The target is a DUF2188 domain-containing protein from Methylobacterium. Its binding site is largely helical, mixing exposed hydrophobic side chains with glutamates and arginines, and extends onto a C-terminal loop.

Target sequence: MEAEVDWSRYAVVHWTVDLQPDRGELRRCGRTRAFAGLAEAVLFATELNGPQRQTARVDCGGQTYHLPAIERFVTRSDFPHREESEAA

The starting binder is a nanobody (VHH): EVQLVESGGGVVQPGGSLRLSCAASGFTLSNYINYWYRQAAGIERELIASIYTDGSTYYVDSVKGRFTISRDNSENTMYLQMNSLRAEDTGLYYCASLRVVRAGGRYQAIVYWGQGTLVTVSS

Predicted starting complex, target first:
Amino acid sequence: MEAEVDWSRYAVVHWTVDLQPDRGELRRCGRTRAFAGLAEAVLFATELNGPQRQTARVDCGGQTYHLPAIERFVTRSDFPHREESEAA
Amino acid sequence: EVQLVESGGGVVQPGGSLRLSCAASGFTLSNYINYWYRQAAGIERELIASIYTDGSTYYVDSVKGRFTISRDNSENTMYLQMNSLRAEDTGLYYCASLRVVRAGGRYQAIVYWGQGTLVTVSS
């Protein structure tokens, strides 16, 4: 039985961007964004590009989640989903 | 009429190979993050591989080096090539497609699931 997750708990995503992705000097900058809920934080992290996603971490409830855990969250059966909206 | 249909499952001996297919209809697969999962008896469904809209991939440690996820955009189909199969790879394999949408500044997920294809690895 999987552990219960509070998808609406306050969460913060941290990641880095490479300002000069070509070879040369390392020009990485840290980024942070807060979310009212864990579900949104996890979805934001999955939208990052490959290199940024590898640096992403989600802090929620005193726990820090890296990409393996983020992937498990978005794919849990109880992850909040909505059906695709159709035009009104 | 959105559908994901898995195929290619079967019985194989340890060390063997299988290629699974996941054909999508009613949506464009390359606009979604695409996943393969497996579920063994009595165990929670587990993620095994991902391919993102930008083509980057992710694999869990237990399949890394043995399994390859790929996508053929012209066929609207993704694949899982499974090599060096082991008994613990036995299970029901599902594909799923996820799209992140932003509505009113909120992030939400739309997910479609396939029905599964059975893989049995036995000697």

Residues are numbered sequentially along each chain, not by an antibody scheme. All structures and binding outcomes are computed rather than measured.

In the starting model, the binder's CDR3 loop covers target E40, L43 and E47 and pairs with the backbone of target R82. CDR2 meets target R53, L67, P68 and E71, while CDR1 and framework residues rest on target E71 and T75. Each round is compared with the reference, the best design so far, initially the starting binder.

In round 1, the interface after S50→V, Y52→N and Y107→I is predicted to be less stable, and the substitutions are dropped. In the reference, binder S50 grazes target E71, binder Y52 hydrogen-bonds to that glutamate and lies against target R53, and binder Y107 covers target F35, E40, L43 and F44. The variant cannot be placed reliably. Losing two aromatic rings may explain this, but the effects cannot be separated.

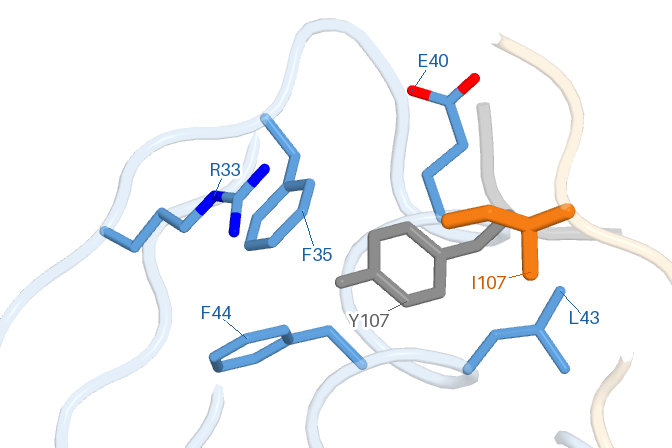
Binder Y107→I, with the old side chain gray, the new one orange, and target R33, F35, E40, L43 and F44 blue. Throughout, dashed lines are the polar contacts of just the one model drawn; a bond that most other predictions lack is treated as absent in the text.

In round 2, V100→I greatly improves predicted binding and enters the reference. This CDR3 residue keeps its contacts with target L43 and E47 and now reaches T46, while binder V60 gains a contact with target P68. Isoleucine is β-branched like valine but one carbon larger, so it probably fills the space against the helix more completely.

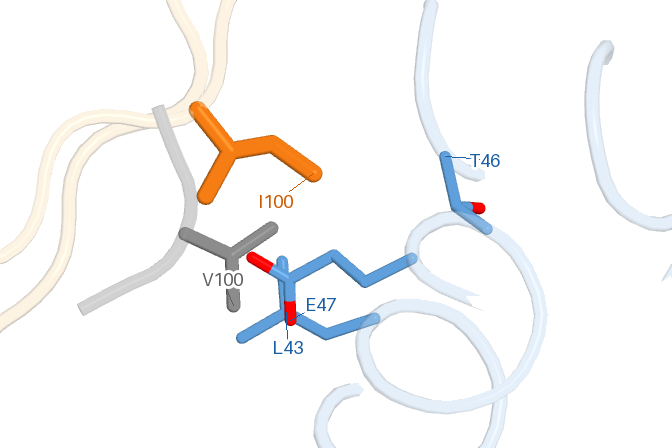
Binder V100→I beside target L43, T46 and E47.

In round 3, the binder is altered by Y58→R and I110→Y. Its predicted grip stays about the same, and the reference stands. In CDR2, R58 keeps target L67 but trades Q54 and P68 for a salt bridge with E71. In CDR3, Y110 meets target R82, E83 and E84, where isoleucine has no steady partner. The pose shifts, and binder Y35, Y37 and L47 lose contacts with target E71 or P68, perhaps offsetting the gains.

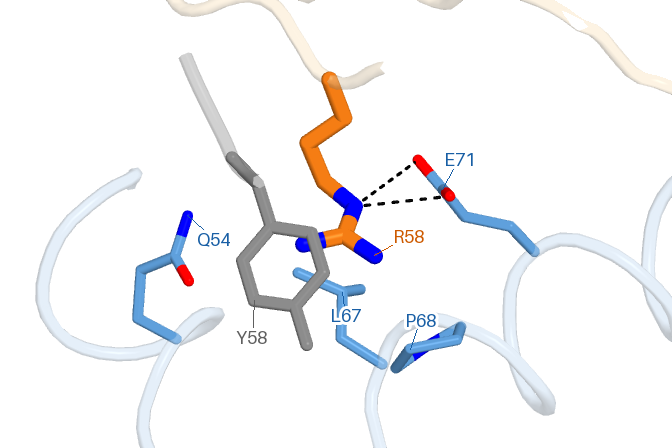
Binder Y58→R beside target Q54, L67, P68 and E71.

In round 4, the modelled interface after Y52→D, Y58→N and R102→M is far less stable, and the variant is set aside. No dependable pose emerges. The substitutions remove two CDR2 rings that cover target R53, Q54, L67, P68 and E71, along with the salt bridge from binder R102 to target E47. They also make the binder more negative, which may suit this glutamate-rich site poorly.

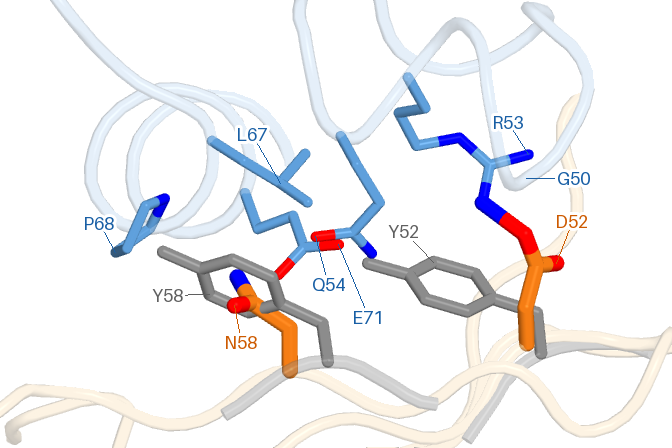
Binder Y52→D and Y58→N beside target R53, Q54, L67, P68 and E71.

In round 5, S56→T, Y107→R and V111→L together improve predicted binding, and all are carried forward. Binder Y107 in the reference touches target L43 and the backbone of R82. In a shifted pose, binder R107 lies along target E40, L43 and F44 and forms salt bridges with E40 and E47, which apparently outweigh the like charge of nearby target R33. Binder L111 adds target H81 to its T75 contact, whereas binder T56, like serine, only brushes target G50 and R53. This round alone cannot apportion the credit.

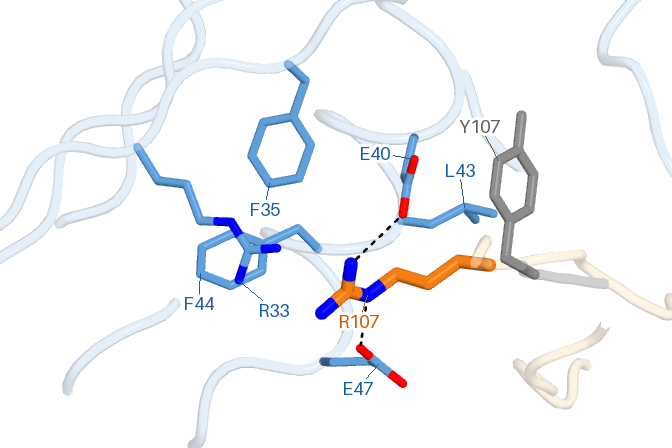
Binder Y107→R beside target R33, E40, L43, F44 and E47, with the old binder overlaid on the new pose.

In round 6, the binder receives Y58→R and Y112→F. Its predicted grip tightens, and both join the reference. Binder Y58 by now touches only target E71, whereas R58 forms a salt bridge with it and also reaches L67 and P68. Binder F112 keeps the contact with target E84, and binder D54 gains a salt bridge with target R53. The contacts point to arginine, although the neutral result of round 3 suggests that any benefit depends on context.

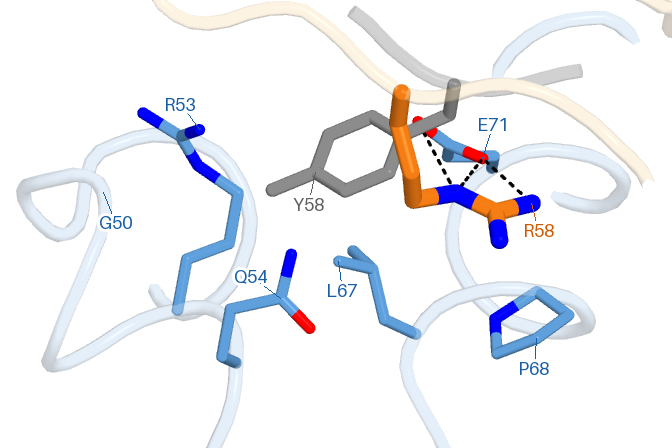
Binder Y58→R beside target R53, L67, P68 and E71.

In round 7, the interface after I33→V, Y52→W and I100→L is expected to be far less stable, and none is kept. Binder I33, in CDR1, only skims target T46, so the other two are likelier causes. Tryptophan lacks the hydroxyl that tyrosine offers target E71, and leucine branches differently from the isoleucine fitted against target L43, T46 and E47. Without a reliable pose, both explanations remain tentative.

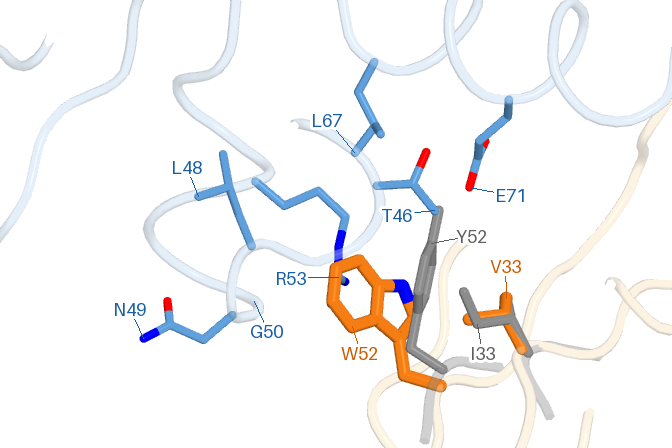
Binder Y52→W and I33→V, overlaid on the earlier pose, beside target T46, R53, L67 and E71.

In round 8, Y52→F and I100→D sharply weaken predicted binding and are discarded. The variant has no settled placement. Phenylalanine keeps the ring but cannot hydrogen-bond to target E71, while aspartate would put a negative charge beside hydrophobic L43 and acidic E47 of the target. Either could account for the loss.

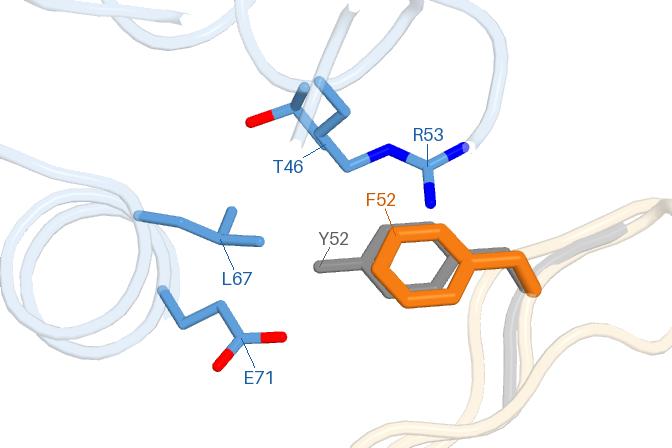
Binder Y52→F, overlaid on the earlier pose, beside target T46, R53, L67 and E71.

In round 9, the binder is altered by Y52→D, Q108→W and I110→S. Its modelled grip loosens greatly, so the reference holds. Binder D52 forms a salt bridge with target R53 and a hydrogen bond with Q54, but gives up E71. The pose shifts and binder D54 loses its bonds to target G50 and R53, so the new bridge seems merely to replace an old one. In CDR3, W108 leaves target R82 for H81 and E83, and S110 loses target R82 and E84.

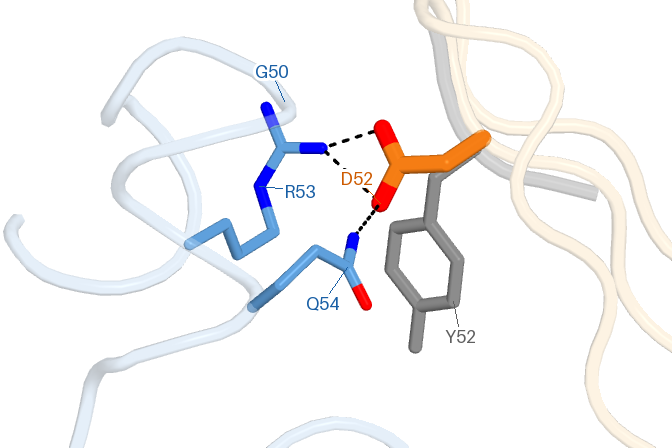
Binder Y52→D beside target G50, R53 and Q54, with the old binder overlaid on the new pose.

In round 10, the computed interface after R107→K and I110→N is far less stable, and neither is retained. Binder K107 keeps target L43 and the E47 salt bridge but loses E40 and F44. Binder N110 loses target E84, and binder R102 no longer pairs with target E47. Positive charge alone may be insufficient at position 107, since lysine lacks arginine's broad hydrogen-bonding group, though I110→N may share the blame.

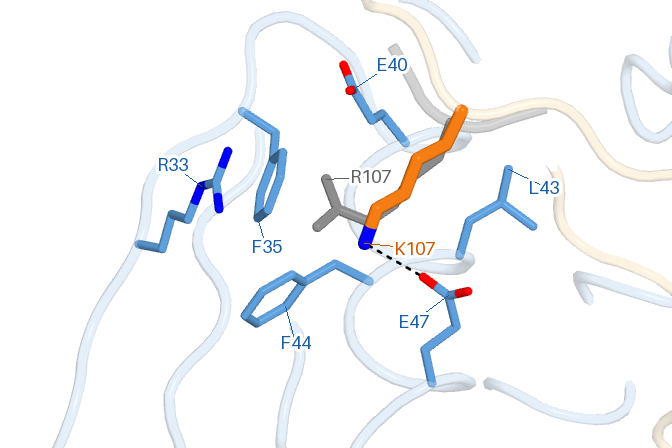
Binder R107→K beside target E40, L43, F44 and E47.

In round 11, A109→Q greatly weakens predicted binding and is rejected. Binder A109 sits against target L43 while its backbone hydrogen-bonds to that of target R82. The variant yields no trustworthy pose, probably because glutamine is too large for this space and disturbs the backbone pairing.

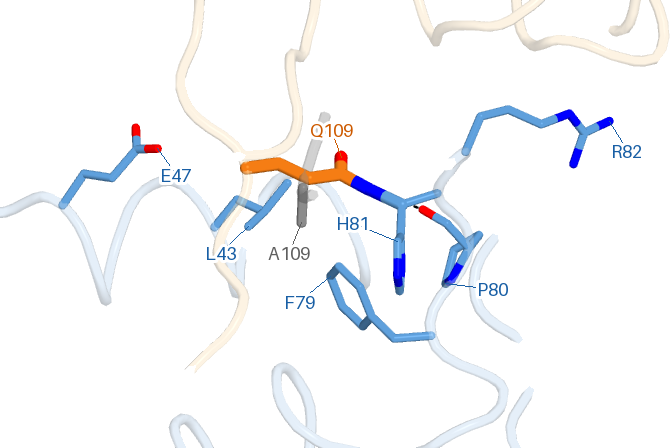
Binder A109→Q beside target L43, E47, F79, H81 and R82.

In round 12, the binder undergoes the reversion R107→Y. Its predicted grip loosens, and arginine stays. Tyrosine preserves the contacts with target E40, L43 and F44 and adds F35, but forms neither salt bridge. This isolated substitution suggests that pairing with the two glutamates is worth more than extra aromatic contact.

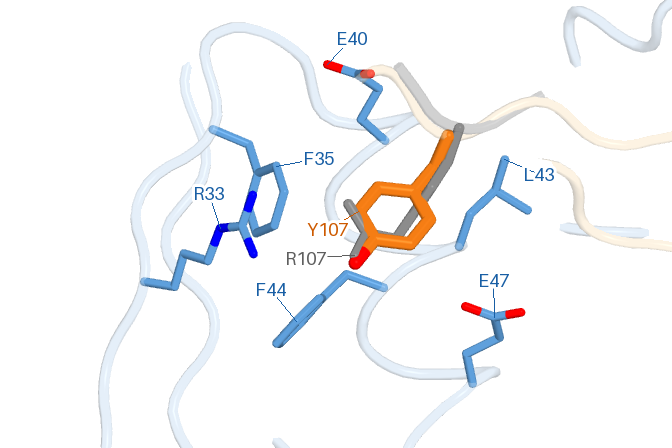
Binder R107→Y beside target F35, E40, L43, F44 and E47.

In round 13, the interface after Y35→F and R58→H is predicted to be less stable, leaving the reference unchanged. In CDR1, F35 keeps target T75 and adds E71. Binder H58 retains only target L67, losing P68 and the E71 salt bridge. The shorter, mostly uncharged histidine is the likelier cause, although it is not tested alone.

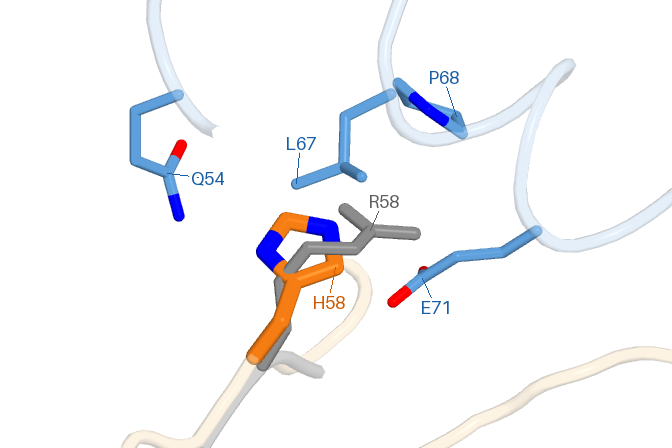
Binder R58→H beside target Q54, L67, P68 and E71.

In round 14, R107→D severely weakens predicted binding and is not adopted. No credible pose is found. Aspartate would bring a negative charge to where arginine bridges target E40 and E47, presumably turning attraction into repulsion, and offers little surface to target L43 and F44.

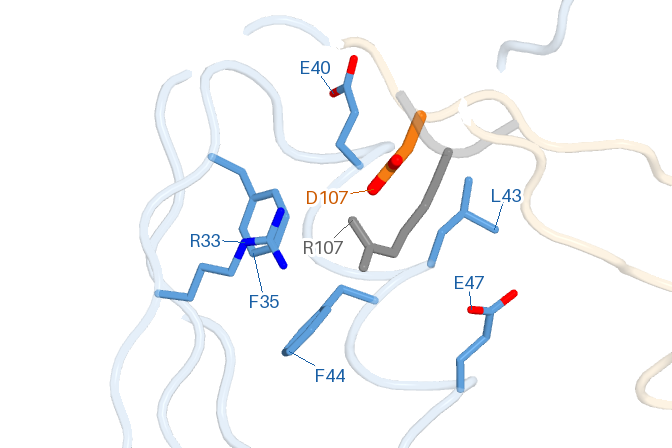
Binder R107→D beside target R33, E40, L43, F44 and E47.

In round 15, the binder is altered by R106→Y. Its computed grip is essentially unchanged, and the reference keeps arginine. Both side chains make only glancing contact with target E40, so this CDR3 position appears peripheral.

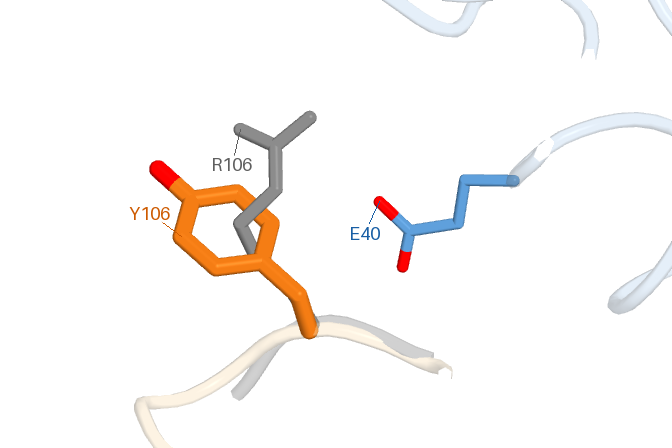
Binder R106→Y beside target E40.

In round 16, the modelled interface after G105→E and R107→V is far less stable, and both are dropped. The variant cannot be positioned with confidence. Valine cannot replace the salt bridges to target E40 and E47. Binder G105 lies at the fringe of target E40, where glutamate could add repulsion or restrict the loop's shape.

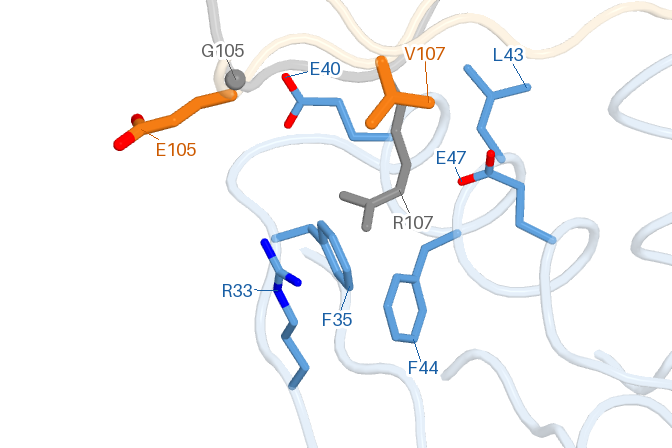
Binder R107→V and G105→E beside target E40, L43, F44 and E47.

In round 17, Y32→A, R58→S and Q108→E weaken predicted binding and are not carried forward. Binder position 32 has no consistent target contact before or after. Binder S58 hydrogen-bonds to target E71 but loses the salt bridge and the contacts with L67 and P68. Binder E108 turns a hydrogen bond with target R82 into a salt bridge, which apparently does not compensate.

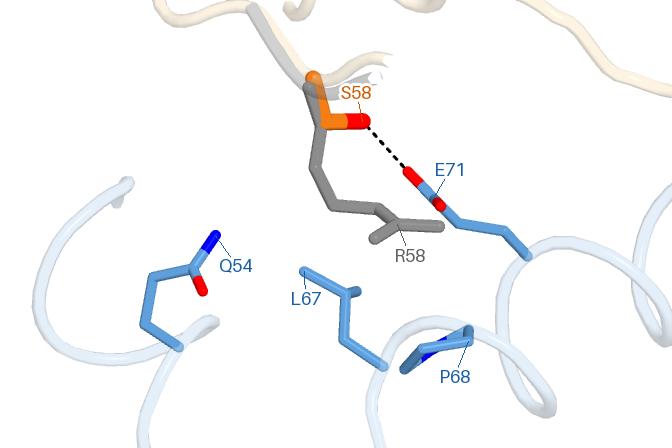
Binder R58→S beside target Q54, L67, P68 and E71.

In round 18, the binder receives Y52→T. Its predicted grip loosens greatly, and tyrosine stays. No reliable pose results. Threonine has a hydroxyl, but is probably too short to lie along target R53 and reach E71 as tyrosine does.

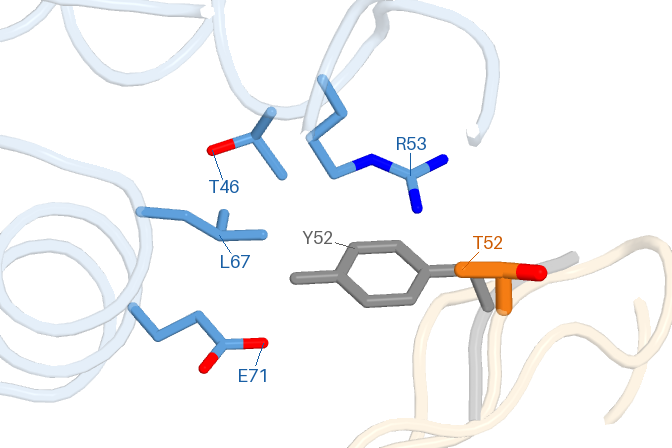
Binder Y52→T, overlaid on the earlier pose, beside target T46, R53, L67 and E71.

The best design is the reference from round 6, carrying S56→T, Y58→R, V100→I, Y107→R, V111→L and Y112→F. It is predicted to bind far better than the starting binder, with moderate confidence in the modelled interface.

Final sequence: EVQLVESGGGVVQPGGSLRLSCAASGFTLSNYINYWYRQAAGIERELIASIYTDGTTRYVDSVKGRFTISRDNSENTMYLQMNSLRAEDTGLYYCASLRIVRAGGRRQAILFWGQGTLVTVSS

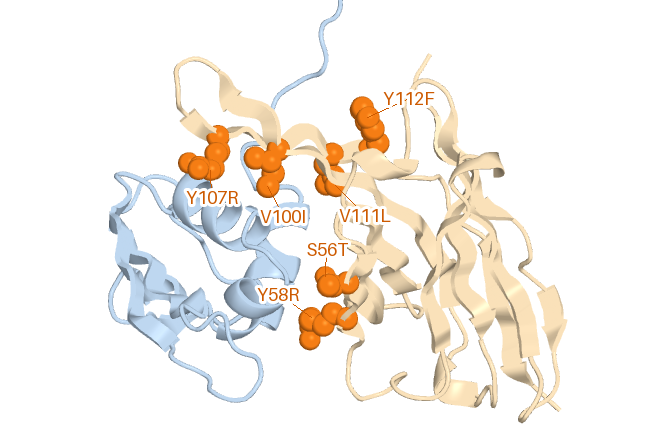
The final complex, with the target pale blue, the binder pale orange and side chains that differ from the start as orange spheres.

The predictions favor a binder that covers this target's hydrophobic patches while pairing with the glutamates beside them. In CDR3, single substitutions support isoleucine at 100 against target L43, T46 and E47, arginine at 107 spanning target E40 and E47, and a small residue, alanine, at 109, where the backbone pairs with target R82. In CDR2, they support tyrosine at 52 between target R53 and E71, and every variant that replaces it fares worse. Arginine at binder position 58 also appears to suit target L67, P68 and E71, although it is only tested alongside other substitutions. The individual value of binder T56, L111 and F112 remains unresolved, and position 106 tolerates tyrosine.

The predictions argue against a bulky side chain at binder position 109, short ones at 52 and 107, and negative charge at 107 and probably at 100. They also suggest avoiding a new salt bridge that comes at the cost of established packing and hydrogen bonds.